Biochemist: The target is holo-[acyl-carrier-protein] synthase from Leptospiraceae: MKIRVGNDLIENSRISEVYTKFGKKFLEKVFTEIEIDYCLGKKDPIPHLAARFCCKEAFIKAIDLPDGVALDFREIELTGNHFGKKYIKLTGKADFYFREQGFEEITVSITHTENYANAVILLYGKES

The starting binder is a nanobody: QVQLQESGGGLVQPGGSLRLSCAASGSSSNFFIMGWYRQAPGKQRELVAAILRIGVTSYADSVKGRFTISRDNAKNTVYLQMNSLKPEDTAVYYCTAGTLASSPKYWGQGTQVTVSS

Predicted starting complex, target first:
């Protein structure tokens, strides 16, 4: 069993600061339309955006990218609503490197409080 | 240990141009945010421009249209192209870098820009 883990923790206020400073371009370059629609439907979008940002960073920490390769953050999407279950959808280069490295499954867990958001991602694959 | 080193400051006439560079060394080349602050004599330090690793930029209103921030992630370097310089742009310019969780975390020593006839 090949297993890789990624973890990311941020203060929710950091997301609000960056959103204030960089505007809607930050949202559009980092989040998918599905993620934006979901988060902006909440009473307070910031913790939900922060959690999704953590998912993208946690995936990047778990995957082993070649030097000079950068992923489009939108290729790592937190989605789903199978009665509250969340999952990661990969596209583009994120999906390519995930499969190329022999991974087959992703598990994610997110949480947030008033002040913090966190995501943990596990990548699973078979040893060759 | 992370170190930020600015270069490119100097004396220039009004209407002139300068290009500041800031190279980061020491540890991670993966700063999510890099930027430039400035401090004029007797004034508080203010944000001039910032740029995300993903290329999105933000500028102070006083420099929009005249200054351009860019970065080279492979070289871990941020640049500030300053055109149409005015006397009020006179200040010490500081390079900054950090992550989303802590930004600005690192500061350069500063480089003097003086706009005078």

Where does it sit?

Structural biologist: On a mostly helical surface, where the target's hydrophobic Ile15, Val18, Phe22, Phe26, Phe53 and Phe73 lie alongside Arg14, Lys21, Lys25 and Lys29. Numbering runs sequentially along each chain, with no antibody scheme. All the structures and binding effects here are inferred by computation, not observed.

Biochemist: The first variant is Arg53Gln, in the binder's CDR2, where the arginine forms a salt bridge with target Glu57. What happens?

Structural biologist: The swap is expected to help, and this variant becomes the current lead. Gln53 only grazes target Ala70, so the contacts don't explain the gain. Possibly shedding a positive charge suits this lysine-rich site.

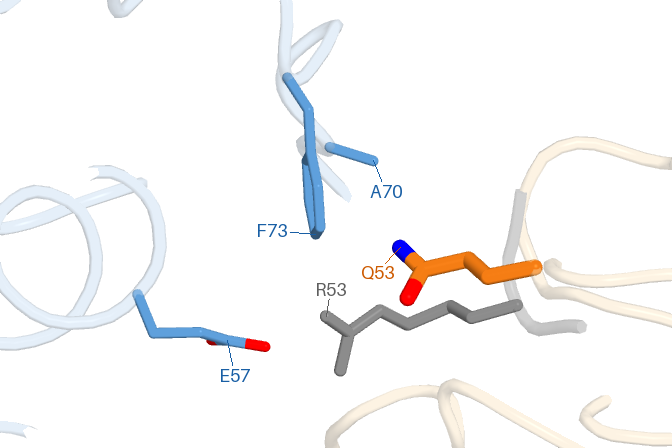
Arg53Gln near target Glu57, Ala70 and Phe73, with the old side chain gray, the new one orange and target residues blue. The close-ups each come from a single predicted structure, whose polar contacts are dashed; the text goes by what most predictions agree on, which may be fewer bonds.

Biochemist: What about Val56Gln? This CDR2 valine rests against target Phe22, Lys25 and Lys29.

Structural biologist: That is expected to hurt badly, so valine stays. Glutamine still meets Phe22 and Lys25 but loses Lys29. A polar amide probably fits poorly between an aromatic ring and the hydrocarbon stems of lysines.

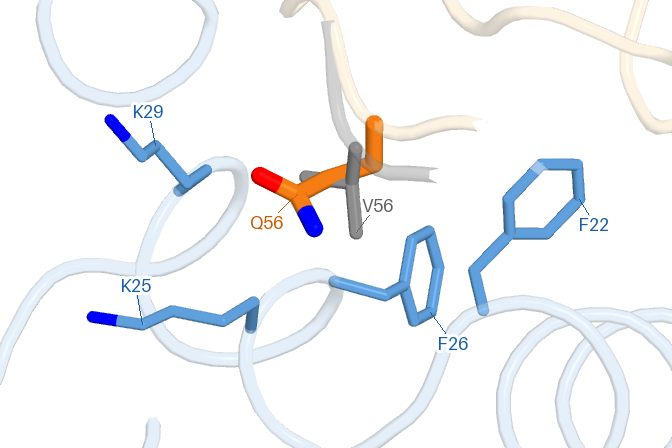
Val56Gln with target Phe22, Lys25, Phe26 and Lys29.

Biochemist: Binder Ser58, also in CDR2, touches target Lys21 and Phe22 and hydrogen-bonds to the Lys21 backbone. How does Ser58Asn fare?

Structural biologist: Little change is expected, and the current lead stands. Asparagine, another small polar residue, reproduces those interactions, although the binder's framework Leu47 loses touch with Lys21.

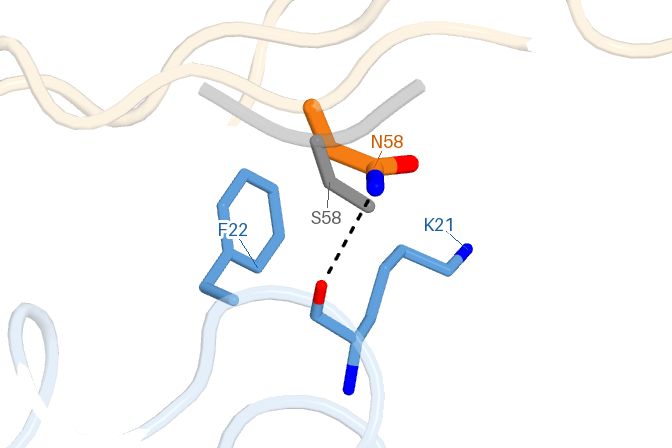
Ser58Asn with target Lys21 and Phe22.

Biochemist: In CDR3, the backbone of Ala101 hydrogen-bonds to target Arg14. What does Ala101Leu do?

Structural biologist: It is expected to hurt and isn't kept. The nanobody shifts, with Leu101 lying against target Lys21 and its backbone bonding to Glu17 instead. Binder Phe32 trades target Phe73 for Arg14 and Val18, while binder Leu47 and Ala50 lose contacts. The leucine may favor a different, poorer seating.

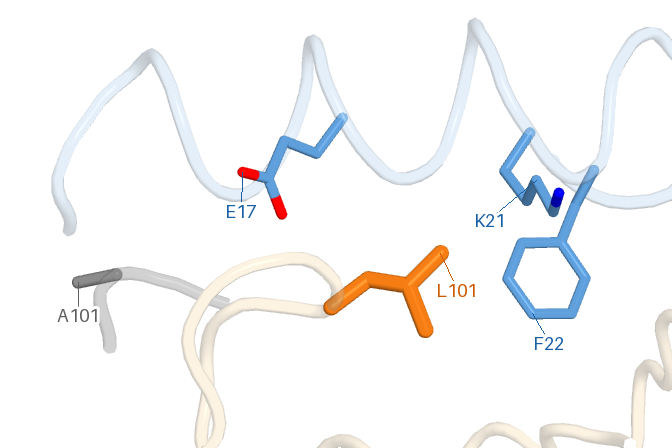
Ala101Leu with target Glu17, Lys21 and Phe22, the old binder overlaid on the new pose.

Biochemist: Ser28Ile, Ile54Met and Ser58Tyr come together. Ser28, in CDR1, has no consistent target contact, CDR2's Ile54 touches target Lys29, and Ser58 has its hold on target Lys21 and Phe22. What is the result?

Structural biologist: Together they are expected to help greatly, and all three enter the current lead. Ile28 still has no stable partner. Met54 reaches target Val30 as well as Lys29, and Tyr58 gives up the hydrogen bond but stays against Lys21 and Phe22. The longer methionine and the broad ring may bury more nonpolar surface, but no single swap can be credited.

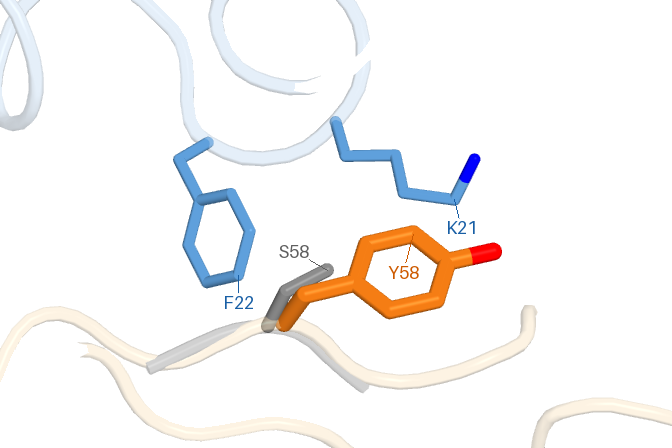
Ser58Tyr with target Lys21 and Phe22.

Biochemist: Binder Ala101 now touches target Ile10, besides bonding to Arg14. What about Ala101Glu?

Structural biologist: It is expected to make little difference, so alanine remains. Glutamate contacts target Asp8 and Ile10, putting its charge near the similarly negative Asp8 and Glu57, and binder Leu100 loses target Arg14 and Ile15. Those changes look unfavorable, which leaves the even outcome unexplained.

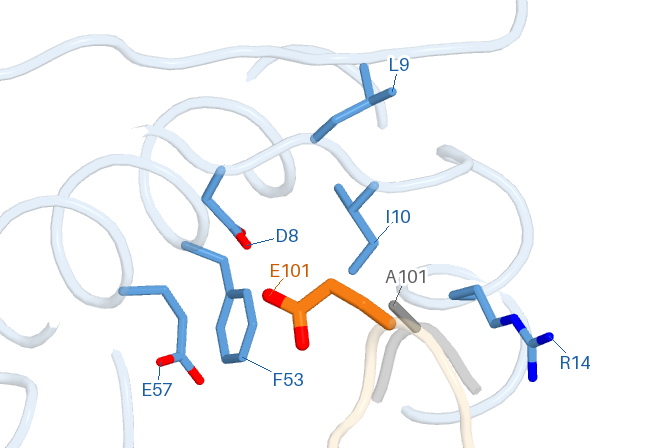
Ala101Glu with target Asp8, Ile10, Arg14 and Glu57.

Biochemist: And Ile33Thr, in CDR1, where the isoleucine leans on target Phe22?

Structural biologist: This one is expected to hurt severely and is dropped. No reliable placement on the target emerges, so there are no new contacts to read. Smaller, more polar threonine might cover Phe22 less well or give the binder's loops less support.

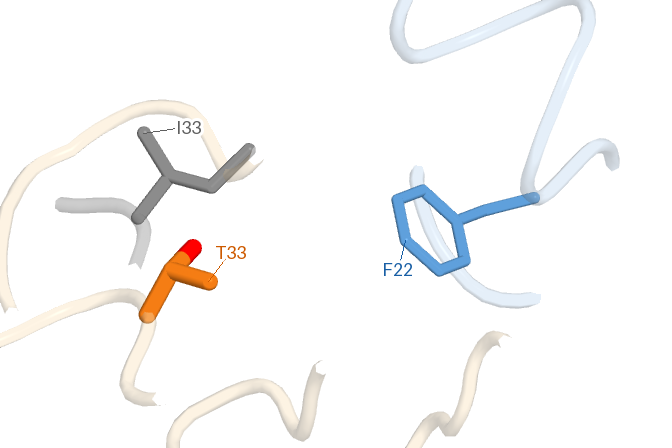
Ile33Thr with target Phe22.

Biochemist: CDR3's Leu100 nestles among target Arg14, Ile15, Val18 and Phe53. How does Leu100Phe compare?

Structural biologist: Phenylalanine is expected to hurt a great deal, so leucine stays. The complex can't be modelled with confidence. Both residues are hydrophobic, which suggests that shape matters, and a flat ring may not fit where a branched chain does.

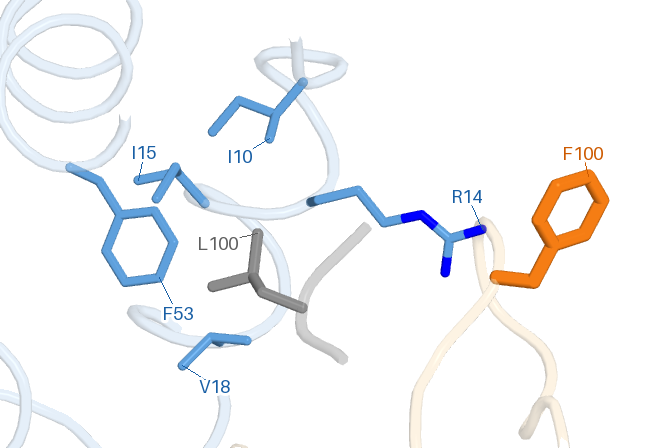
Leu100Phe overlaid on the earlier pose, with target Arg14, Ile15, Val18 and Phe53.

Biochemist: Further along CDR3, Ser103 bonds through its backbone to target Arg14. What comes of Ser103His?

Structural biologist: It is expected to help, and His103 joins the current lead. Histidine keeps the same backbone bond and adds no contact, so the reason is unclear. An effect on the loop's conformation is one possibility.

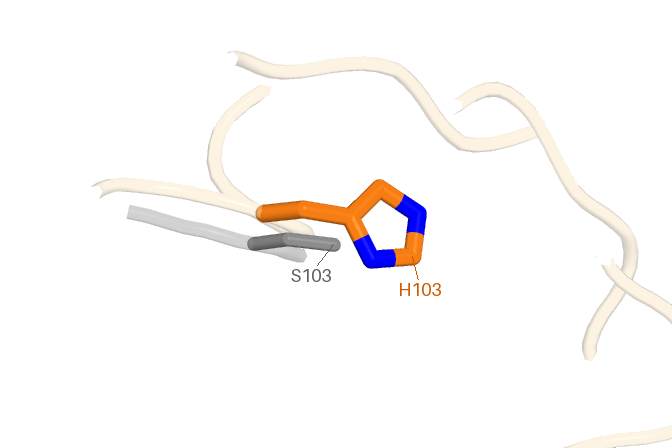
Ser103His, with no target residue near enough to be drawn.

Biochemist: With binder Ala101 still touching target Ile10 and bonding to Arg14, what does Ala101Phe do?

Structural biologist: The swap is expected to hurt greatly and is set aside. Phe101 keeps both interactions and adds target Leu9, while binder Leu100 gains target Ile10 but loses Phe26. As with leucine at 101, a bulky hydrophobic group may disturb the neighboring packing. Size alone can't be the explanation, since glutamate is tolerated.

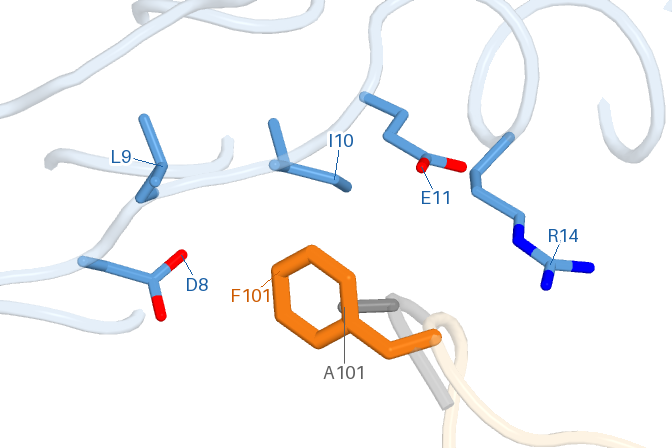
Ala101Phe with target Leu9, Ile10 and Arg14.

Biochemist: In the current lead, Leu100 contacts target Arg14, Ile15, Val18, Phe26 and Phe53. What about Leu100Arg?

Structural biologist: Arginine is expected to hurt badly, and it isn't adopted. The binder moves, and Arg100 forms salt bridges with target Glu11 and Glu17, hydrogen-bonds to Ser13 and touches Arg14. It leaves the hydrophobic residues behind, and binder Phe32 loses target Phe26 and Phe73. The new polar bonds apparently can't repay the lost burial.

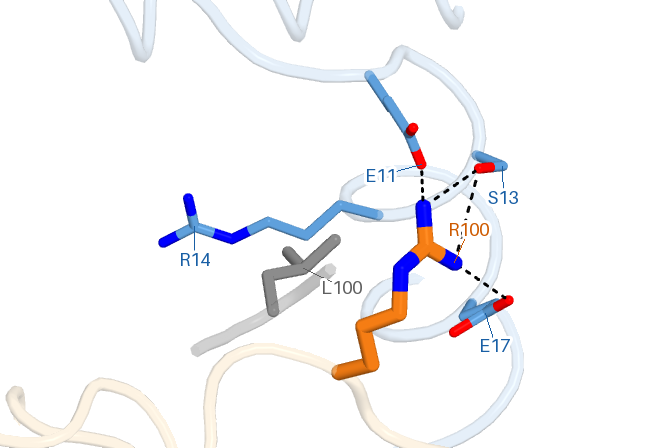
Leu100Arg with target Glu11, Ser13, Arg14 and Glu17, the old binder overlaid on the new pose.

Biochemist: CDR2's Leu52 lies against target Phe22 and Phe26. How does Leu52Asn fare?

Structural biologist: It is expected to hurt severely, leaving the current lead unchanged. The variant has no trustworthy docked arrangement. Asparagine is close to leucine in size, so the likely trouble is burying a polar amide against aromatic rings.

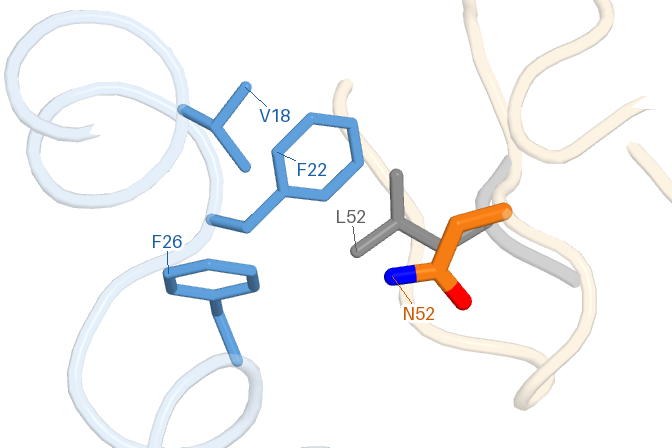
Leu52Asn overlaid on the earlier pose, with target Val18, Phe22 and Phe26.

Biochemist: And Leu100Gly, at the binder position that meets target Arg14 and the hydrophobic patch around Val18?

Structural biologist: Glycine is expected to hurt a great deal and isn't carried forward. Where this variant would sit is uncertain. Removing the side chain presumably leaves the patch uncovered and may loosen CDR3.

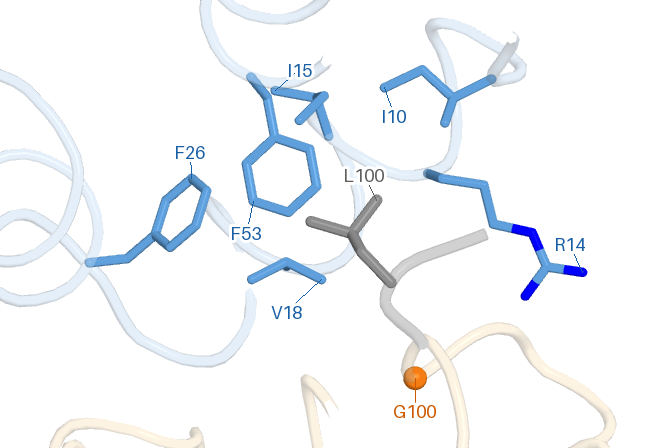
Leu100Gly overlaid on the earlier pose, with target Arg14, Ile15, Val18, Phe26 and Phe53.

Biochemist: Asn30, in CDR1, has no lasting contact with the target. What does Asn30Glu change?

Structural biologist: It is expected to be about neutral, so asparagine stays. Glutamate finds no regular partner either, which probably explains why its charge matters so little.

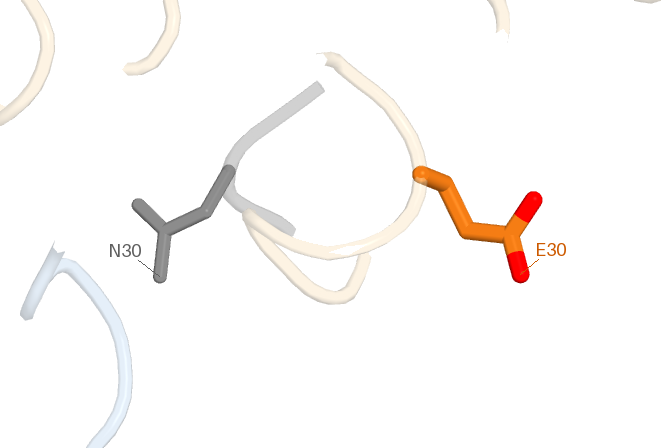
Asn30Glu, the old binder overlaid on the new pose, with no target residue near enough to be drawn.

Biochemist: What about Leu100Trp, replacing the binder leucine that touches target Arg14, Ile15, Val18, Phe26 and Phe53?

Structural biologist: That is expected to hurt greatly, and leucine is retained. Tryptophan keeps those partners except Phe26. Binder Ile33 gains target Phe22, but binder Phe32, Ala101 and His103 lose their links to target Phe73, Ile10 and Arg14, respectively. The large ring seems to fit only at its neighbors' expense.

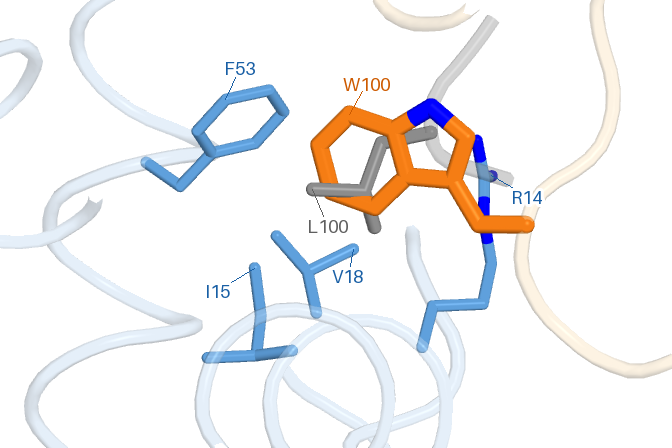
Leu100Trp with target Arg14, Ile15, Val18 and Phe53, the old binder overlaid on the new pose.

Biochemist: Which design is best overall?

Structural biologist: The one carrying Ser28Ile, Arg53Gln, Ile54Met, Ser58Tyr and Ser103His: QVQLQESGGGLVQPGGSLRLSCAASGSISNFFIMGWYRQAPGKQRELVAAILQMGVTYYADSVKGRFTISRDNAKNTVYLQMNSLKPEDTAVYYCTAGTLASHPKYWGQGTQVTVSS

It is predicted to bind far better than the starting nanobody, and its interface is modelled with confidence.

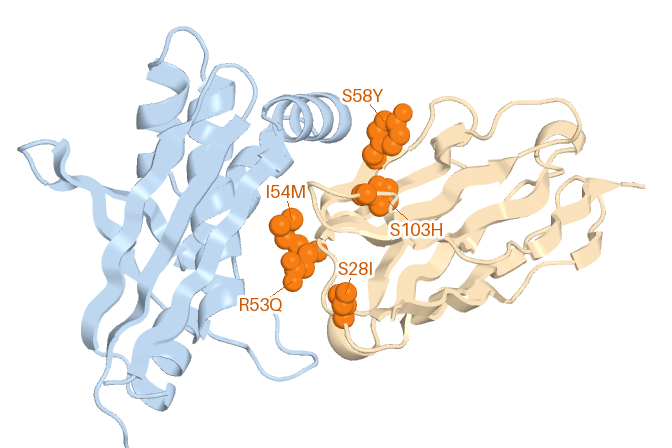
The whole final complex, with the target pale blue, the binder pale orange and side chains that differ from the start as orange spheres.

Biochemist: So what does this target want from a binder?

Structural biologist: The predictions favor closely fitted hydrophobic side chains over its helices. Binder Phe32 covers target Phe26, Val30, Phe53 and Phe73. Binder Leu100 sits among target Ile15, Val18, Phe26 and Phe53, and is strongly preferred to the aromatics tried, to arginine and to glycine. Around target Phe22, the binder does best keeping Ile33, Leu52 and Val56, as the polar swap at each is expected to hurt badly.

Binder positions 101 and 103 hold target Arg14 through their backbones, with alanine suiting 101 and histidine favored over serine at 103. Glutamine is preferred to arginine at 53, and Met54 and Tyr58 are favored as a set with Ile28. The predictions argue against bulky hydrophobic residues at 101, and against trading the central nonpolar packing for salt bridges.